# Side-chain requirements of a minibinder against carbonyl reductase family member 4

The surface covered by the binder consists of a β-strand, a neighbouring helix and the loops around them. It belongs to carbonyl reductase family member 4 from Sauria, and the sequence used may represent a single domain. The 90-residue minibinder pairs its fourth strand with the target strand and lays its first helix against the target helix. All structures and outcomes described here are computed predictions, unverified by measurement.

Target sequence: MSKVCAVFGGSRGIGQAVAQLLAQKGYCVAVIARNLDRAQATVDGLGAGHLALSCDITKEEAIQKTFKEIENKLGHISCLVNAAGINRIRPQGQEKQKTWNQD

Starting binder: MEEKLIYKVRLGGVIASLYLSENKLTLEVKSKDSSVQISMEVDNTSEEKKLLKELIFAFIKHFGPPEEEEEEEEEFEEEEEEEEEEEEEE

This is the structural model for those sequences.
Amino acid sequence: MSKVCAVFGGSRGIGQAVAQLLAQKGYCVAVIARNLDRAQATVDGLGAGHLALSCDITKEEAIQKTFKEIENKLGHISCLVNAAGINRIRPQGQEKQKTWNQD
Amino acid sequence: MEEKLIYKVRLGGVIASLYLSENKLTLEVKSKDSSVQISMEVDNTSEEKKLLKELIFAFIKHFGPPEEEEEEEEEFEEEEEEEEEEEEEE
Repeated sequence: MSKVCAVFGGSRGIGQAVAQLLAQKGYCVAVIARNLDRAQATVDGLGAGHLALSCDITKEEAIQKTFKEIENKLGHISCLVNAAGINRIRPQGQEKQKTWNQD
Repeated sequence: MEEKLIYKVRLGGVIASLYLSENKLTLEVKSKDSSVQISMEVDNTSEEKKLLKELIFAFIKHFGPPEEEEEEEEEFEEEEEEEEEEEEEE
């Protein structure tokens, strides 16, 4: 069974490059972005066997739901990429939504 | 669970640090305006380390500043060392 990687922020620059390299190495890649169409565009470039998902990463519940959906469809997640540029993405407990700088 | 820094490179305004904790590798890549964090389950094999090192160079190639080319500096834990020491003569 192929290893599974969840790539948050995978519809742009760095995350897209990571998704491509991991797919090339045989990973099943779930590309997650806020806009599903953008995530799907990345997945379209990876070939068969990958998954596009949308997720509002400011919401802990959405993040956890996304993890569950990936596990249900692809299997155990052995690789996690946070390329969204925000340190709020983690598979642990709740974190309040807020912008803590730059009001 | 303690993280050990096992590889670090600074090139083109990008700083990449690779940490090992039990059976997980964590790669942090930071630049002026961006950061990426990758964590990966491993069985303490060099294949995943090699993969993450390839990712570092891909990041630098795609997203590092192209203004000037600095030679990469690689600090590895040296496992063995040749017996060629230069004597200091000054």

Trial 1. The mutations E41Q, L51E and F63Y replace binder residues that touch the target at H76 and S78, at K25, and at I14, respectively. With them, predicted binding comes out far weaker than for the starting design, which is retained. No reliable pose emerges, so the cause is uncertain, although a charge in place of the hydrophobic L51 may be costly.

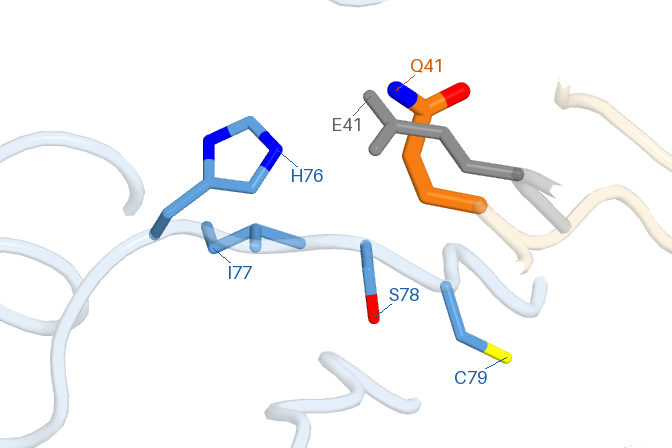
E41Q, laid onto the earlier pose, with the old side chain gray, the new one orange and target residues H76 to C79 blue. Throughout, dashed lines are the polar contacts of just the one model drawn; some don't hold up in repeat predictions, and the text doesn't count them.

Trial 2. V36I and F59Y alter residues that share target I14 and also reach A83 and V18, respectively, while E41P alters the backbone partner of target S78. In this model, the mutations appear to leave the binder far worse at binding, and they are dropped. The variant cannot be placed with confidence. Proline lacks an amide hydrogen and may disrupt strand pairing.

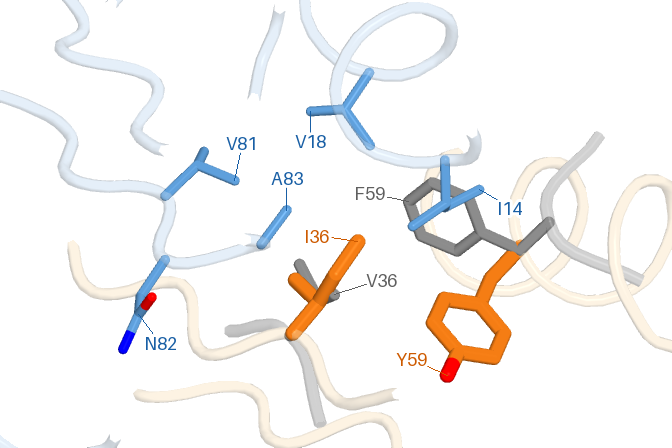
V36I and F59Y with target I14, V18 and A83.

Trial 3. E41D, L55M and F63W change residues lying against target H76 and S78, L21, and I14, respectively. Predicted engagement of the target persists essentially unchanged, and the starting design stays. D41 preserves the hydrogen bonds, W63 still meets I14, and M55 extends to target V18 and L22, without evident net benefit.

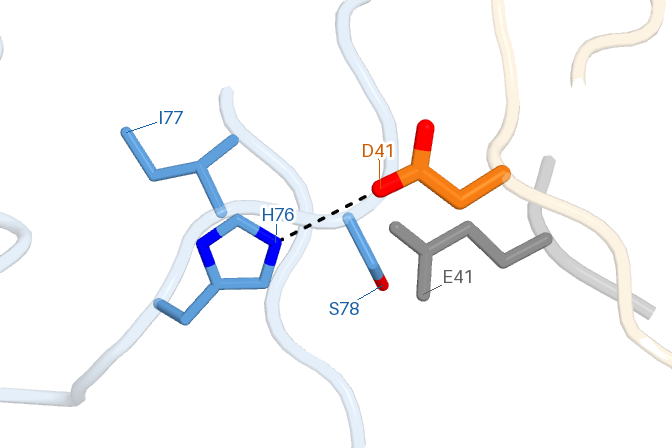
E41D with target H76, I77 and S78.

Trial 4. I38W, M40H and E41Q all fall on the pairing strand, where I38 touches target V18 and V81, M40 touches C79, and E41 bonds to H76 and S78. Computed binding comes out far weaker, and the variant is discarded. There is no dependable pose, but tryptophan may be too bulky and histidine too polar for this hydrophobic seam.

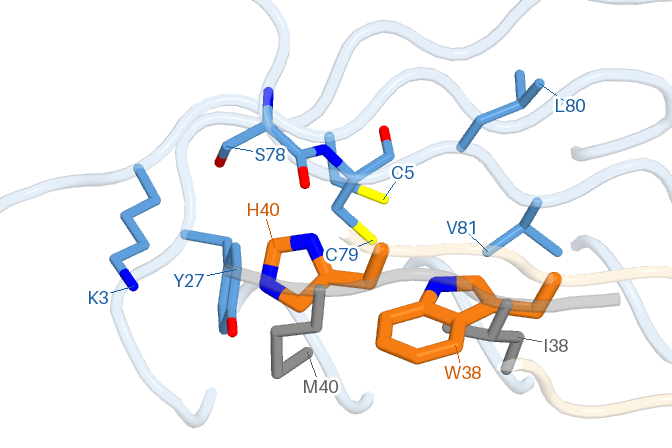
I38W and M40H with target Y27, C79 and V81.

Trial 5. I38D, E41N and F59V replace the binder's contacts with target V18 and V81, H76 and S78, and I14 and V18, respectively. The modelled binder appears far worse at binding and is set aside. Its position is unresolved, though burying aspartate among valines would plausibly carry a heavy desolvation cost.

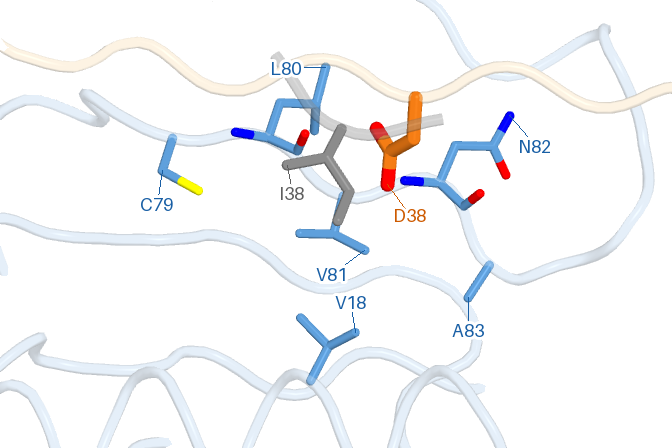
I38D, laid onto the earlier pose, with target V18 and V81.

Trial 6. I38S changes the residue facing target V18 and V81, while E48N and E54D change the salt-bridge partners of target K3 and K25. Predicted engagement wanes sharply, so the starting design remains. Without a trustworthy pose, lost hydrophobic packing cannot be separated from weakened charge pairing.

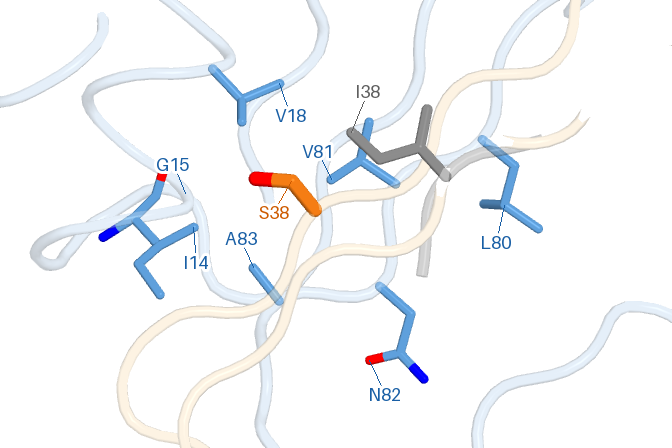
I38S, laid onto the earlier pose, with target I14, V18 and V81.

Trial 7. S39V, E54Y and F63M act on the backbone partner of target L80, the salt bridge to K25 and a contact with I14. Predicted binding comes out about equal to that of the best design so far, which is kept. V39 and M63 maintain the old contacts, whereas Y54 only grazes target L21, suggesting that this salt bridge is dispensable.

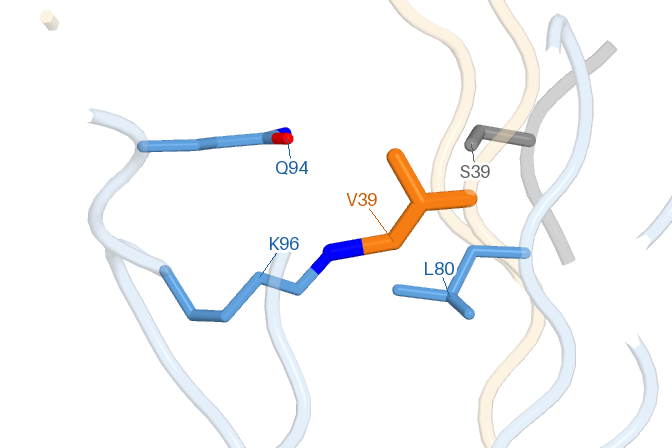
S39V with target L80, Q94 and K96.

Trial 8. H62Y alone replaces a binder helix residue that has no persistent target contact. In the model, it appears to leave the binder no better or worse at binding, and it is not adopted. Y62 settles against target G13 and I14, so an added contact need not bring an advantage.

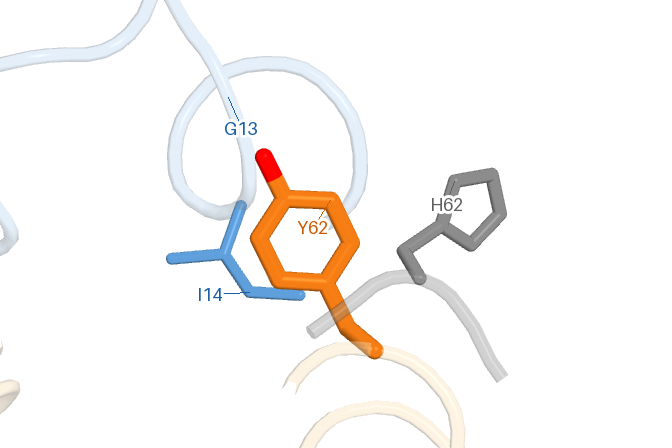
H62Y with target G13 and I14.

Trial 9. S39Q, L55I and F63V alter residues that meet target L80, L21 and I14, respectively. Predicted engagement intensifies, and the variant becomes the best design so far. Q39 keeps the backbone bond, I55 turns to target V18 as binder F59 leaves it, and V63 makes no lasting contact. The helices may fit together better, but no single mutation can be credited.

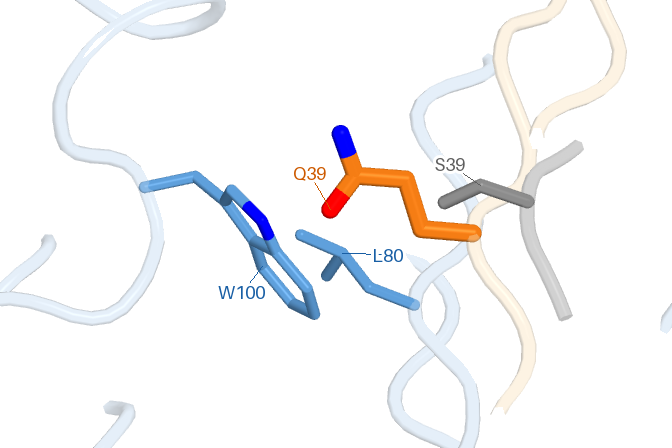
S39Q with target L80 and W100.

Trial 10. E3R changes a loop residue without a stable partner, I38V a residue now resting on target V81, and A58K one that brushes target I14. Computed binding comes out stronger, and all three are carried forward. R3 remains free, V38 retains V81, and K58 reaches target L21. Valine seems sufficient in the seam, and lysine's aliphatic stem may add packing.

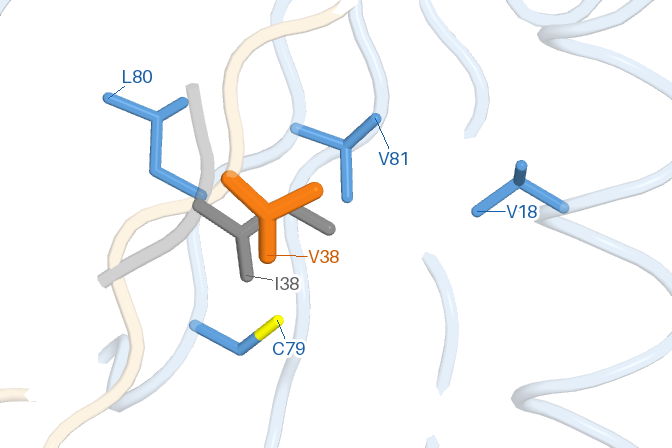
I38V with target V18, C79 and V81.

Trial 11. Q37S, M40V and E41T shorten strand residues that meet target N82, C79, and H76 and S78, respectively. In this model, they appear to leave the binder worse at binding, and they are rejected. The strand slips by two residues: Q39 now pairs with target N82 and T41 with L80, while V40 moves to V81. The original register is probably the more favorable one.

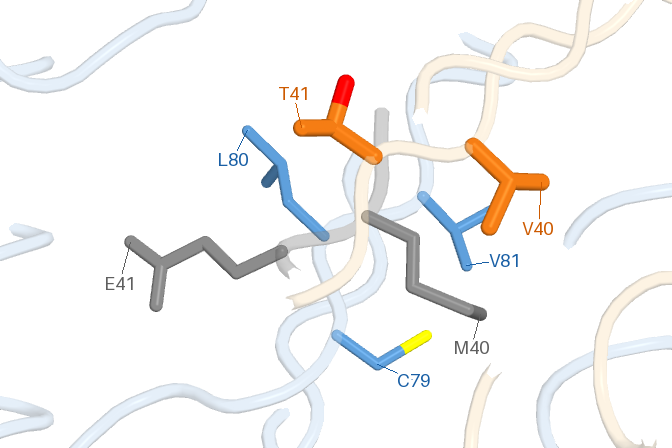
E41T and M40V with target C79, L80 and V81, the old binder laid onto the new pose.

Trial 12. K24I and T45I replace residues with no regular target contact, and Q37R replaces the backbone partner of target N82. Modelled engagement strengthens, and the set is kept. I24 lies against target T99 and W100, and binder E41 and D43 gain contacts with W100 and K3, while I45 stays free. R37 holds its backbone bond but approaches the similarly charged target R90, a cost that the new packing may outweigh.

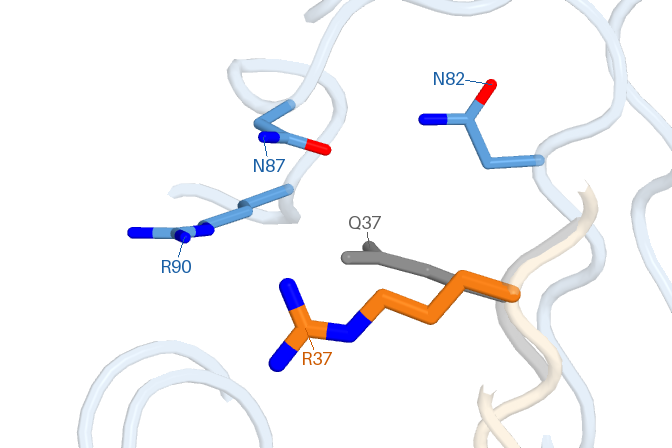
Q37R with target N82, N87 and R90.

Trial 13. M1S changes the binder's first residue, which lightly touches target Q102 and D103. With it, predicted binding comes out stronger than for the best design so far, and the mutation is retained. S1 has no sustained contact, so the interface does not explain the gain.

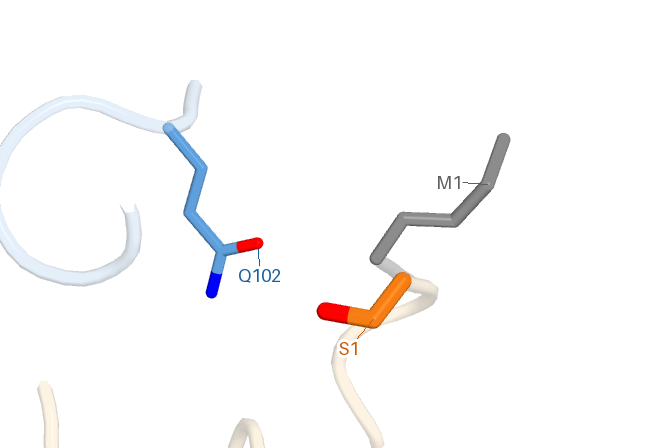
M1S with target Q102.

Trial 14. M40F enlarges the residue against target C79, while V29I and K53R alter positions without a target partner. The binder appears worse at binding in the model, and none is kept. F40 reaches target L22 and Y27 as well as C79, but binder D43 loses K3 and I55 loses V18. The rigid ring may displace neighbouring contacts.

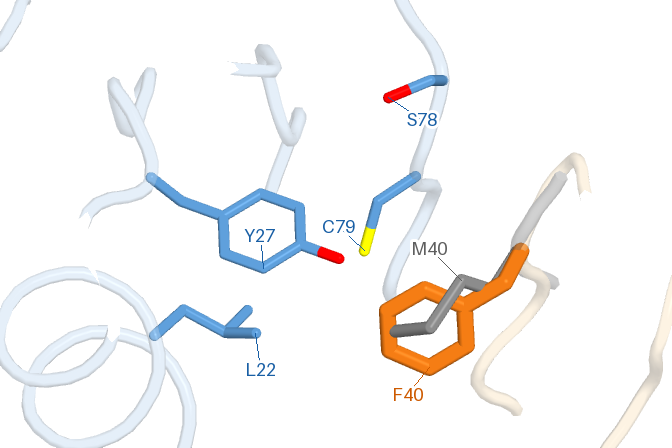
M40F with target L22, Y27 and C79.

Trial 15. V36W, D43E and L51H replace a contact with target A83, a salt bridge to K3, and a leucine nestled among target L21, L22, K25 and Y27. Predicted engagement falls steeply, and the variant is dropped. W36 touches I14 and A83, but E43 and H51 both disengage. Losing the leucine's packing and the salt bridge is a likely cause, although tryptophan's bulk may contribute.

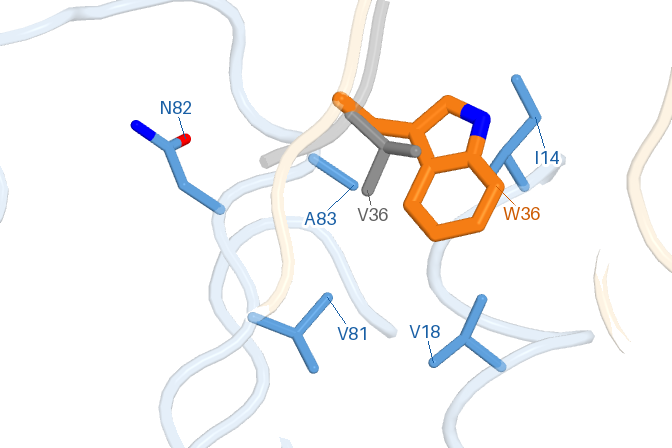
V36W with target I14, V18 and A83.

Trial 16. R3K changes a residue that skims target Q102, E22D one with no steady partner, and L51Y the leucine against target L21, L22, K25 and Y27. Computed binding comes out about equal, and the best design so far stands. Binder K3 is free, D22 grazes target T99, and Y51 keeps only K25 and Y27. Its ring may supply enough nonpolar surface to compensate.

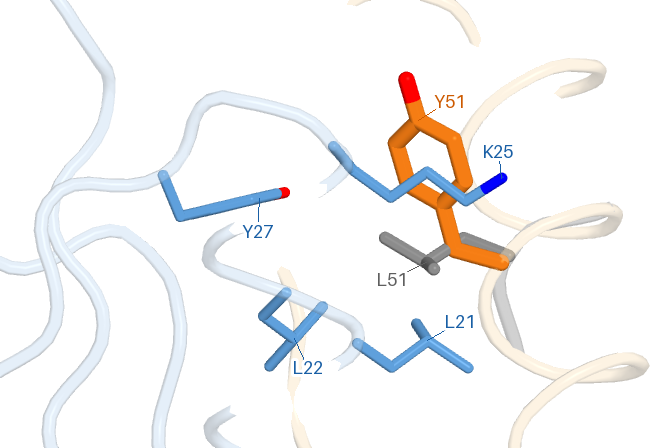
L51Y with target L21, L22, K25 and Y27.

The best design overall is that of trial 13, which is predicted to bind far better than the start and has a confidently modelled interface. It carries M1S, E3R, K24I, Q37R, I38V, S39Q, T45I, L55I, A58K and F63V.

Final binder: SERKLIYKVRLGGVIASLYLSENILTLEVKSKDSSVRVQMEVDNISEEKKLLKEIIFKFIKHVGPPEEEEEEEEEFEEEEEEEEEEEEEE

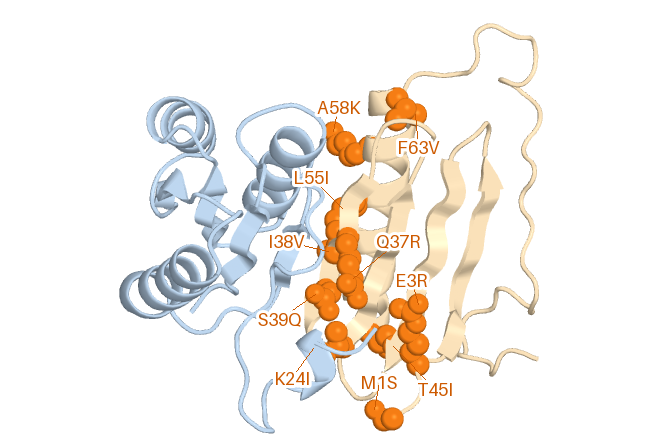
The final complex, with the target pale blue, the binder pale orange and side chains that differ from the start as orange spheres.

Against this target, the predictions favor strand pairing in a fixed register, with binder positions 37, 39 and 41 bonded through the backbone to target N82, L80 and S78. Position 39 accepts varied side chains, whereas 41 does best as an acid that hydrogen-bonds to target H76. Moderately sized aliphatic residues at binder positions 36, 38, 40 and 55 cover target A83, V81, C79 and V18. Leucine or tyrosine at 51 and phenylalanine at 59 meet the target helix, and isoleucine at 24 reaches target W100. Acids at 43, 48 and 54 pair with target K3 and K25, although the last seems optional.

The predictions disfavor proline in the pairing strand, polar or very large residues at 38, rings at 40, glutamate or histidine at 51, and strand changes that shift the register. These preferences are inferred from grouped mutations, so each is tentative, and extra contacts alone do not reliably signal a better design.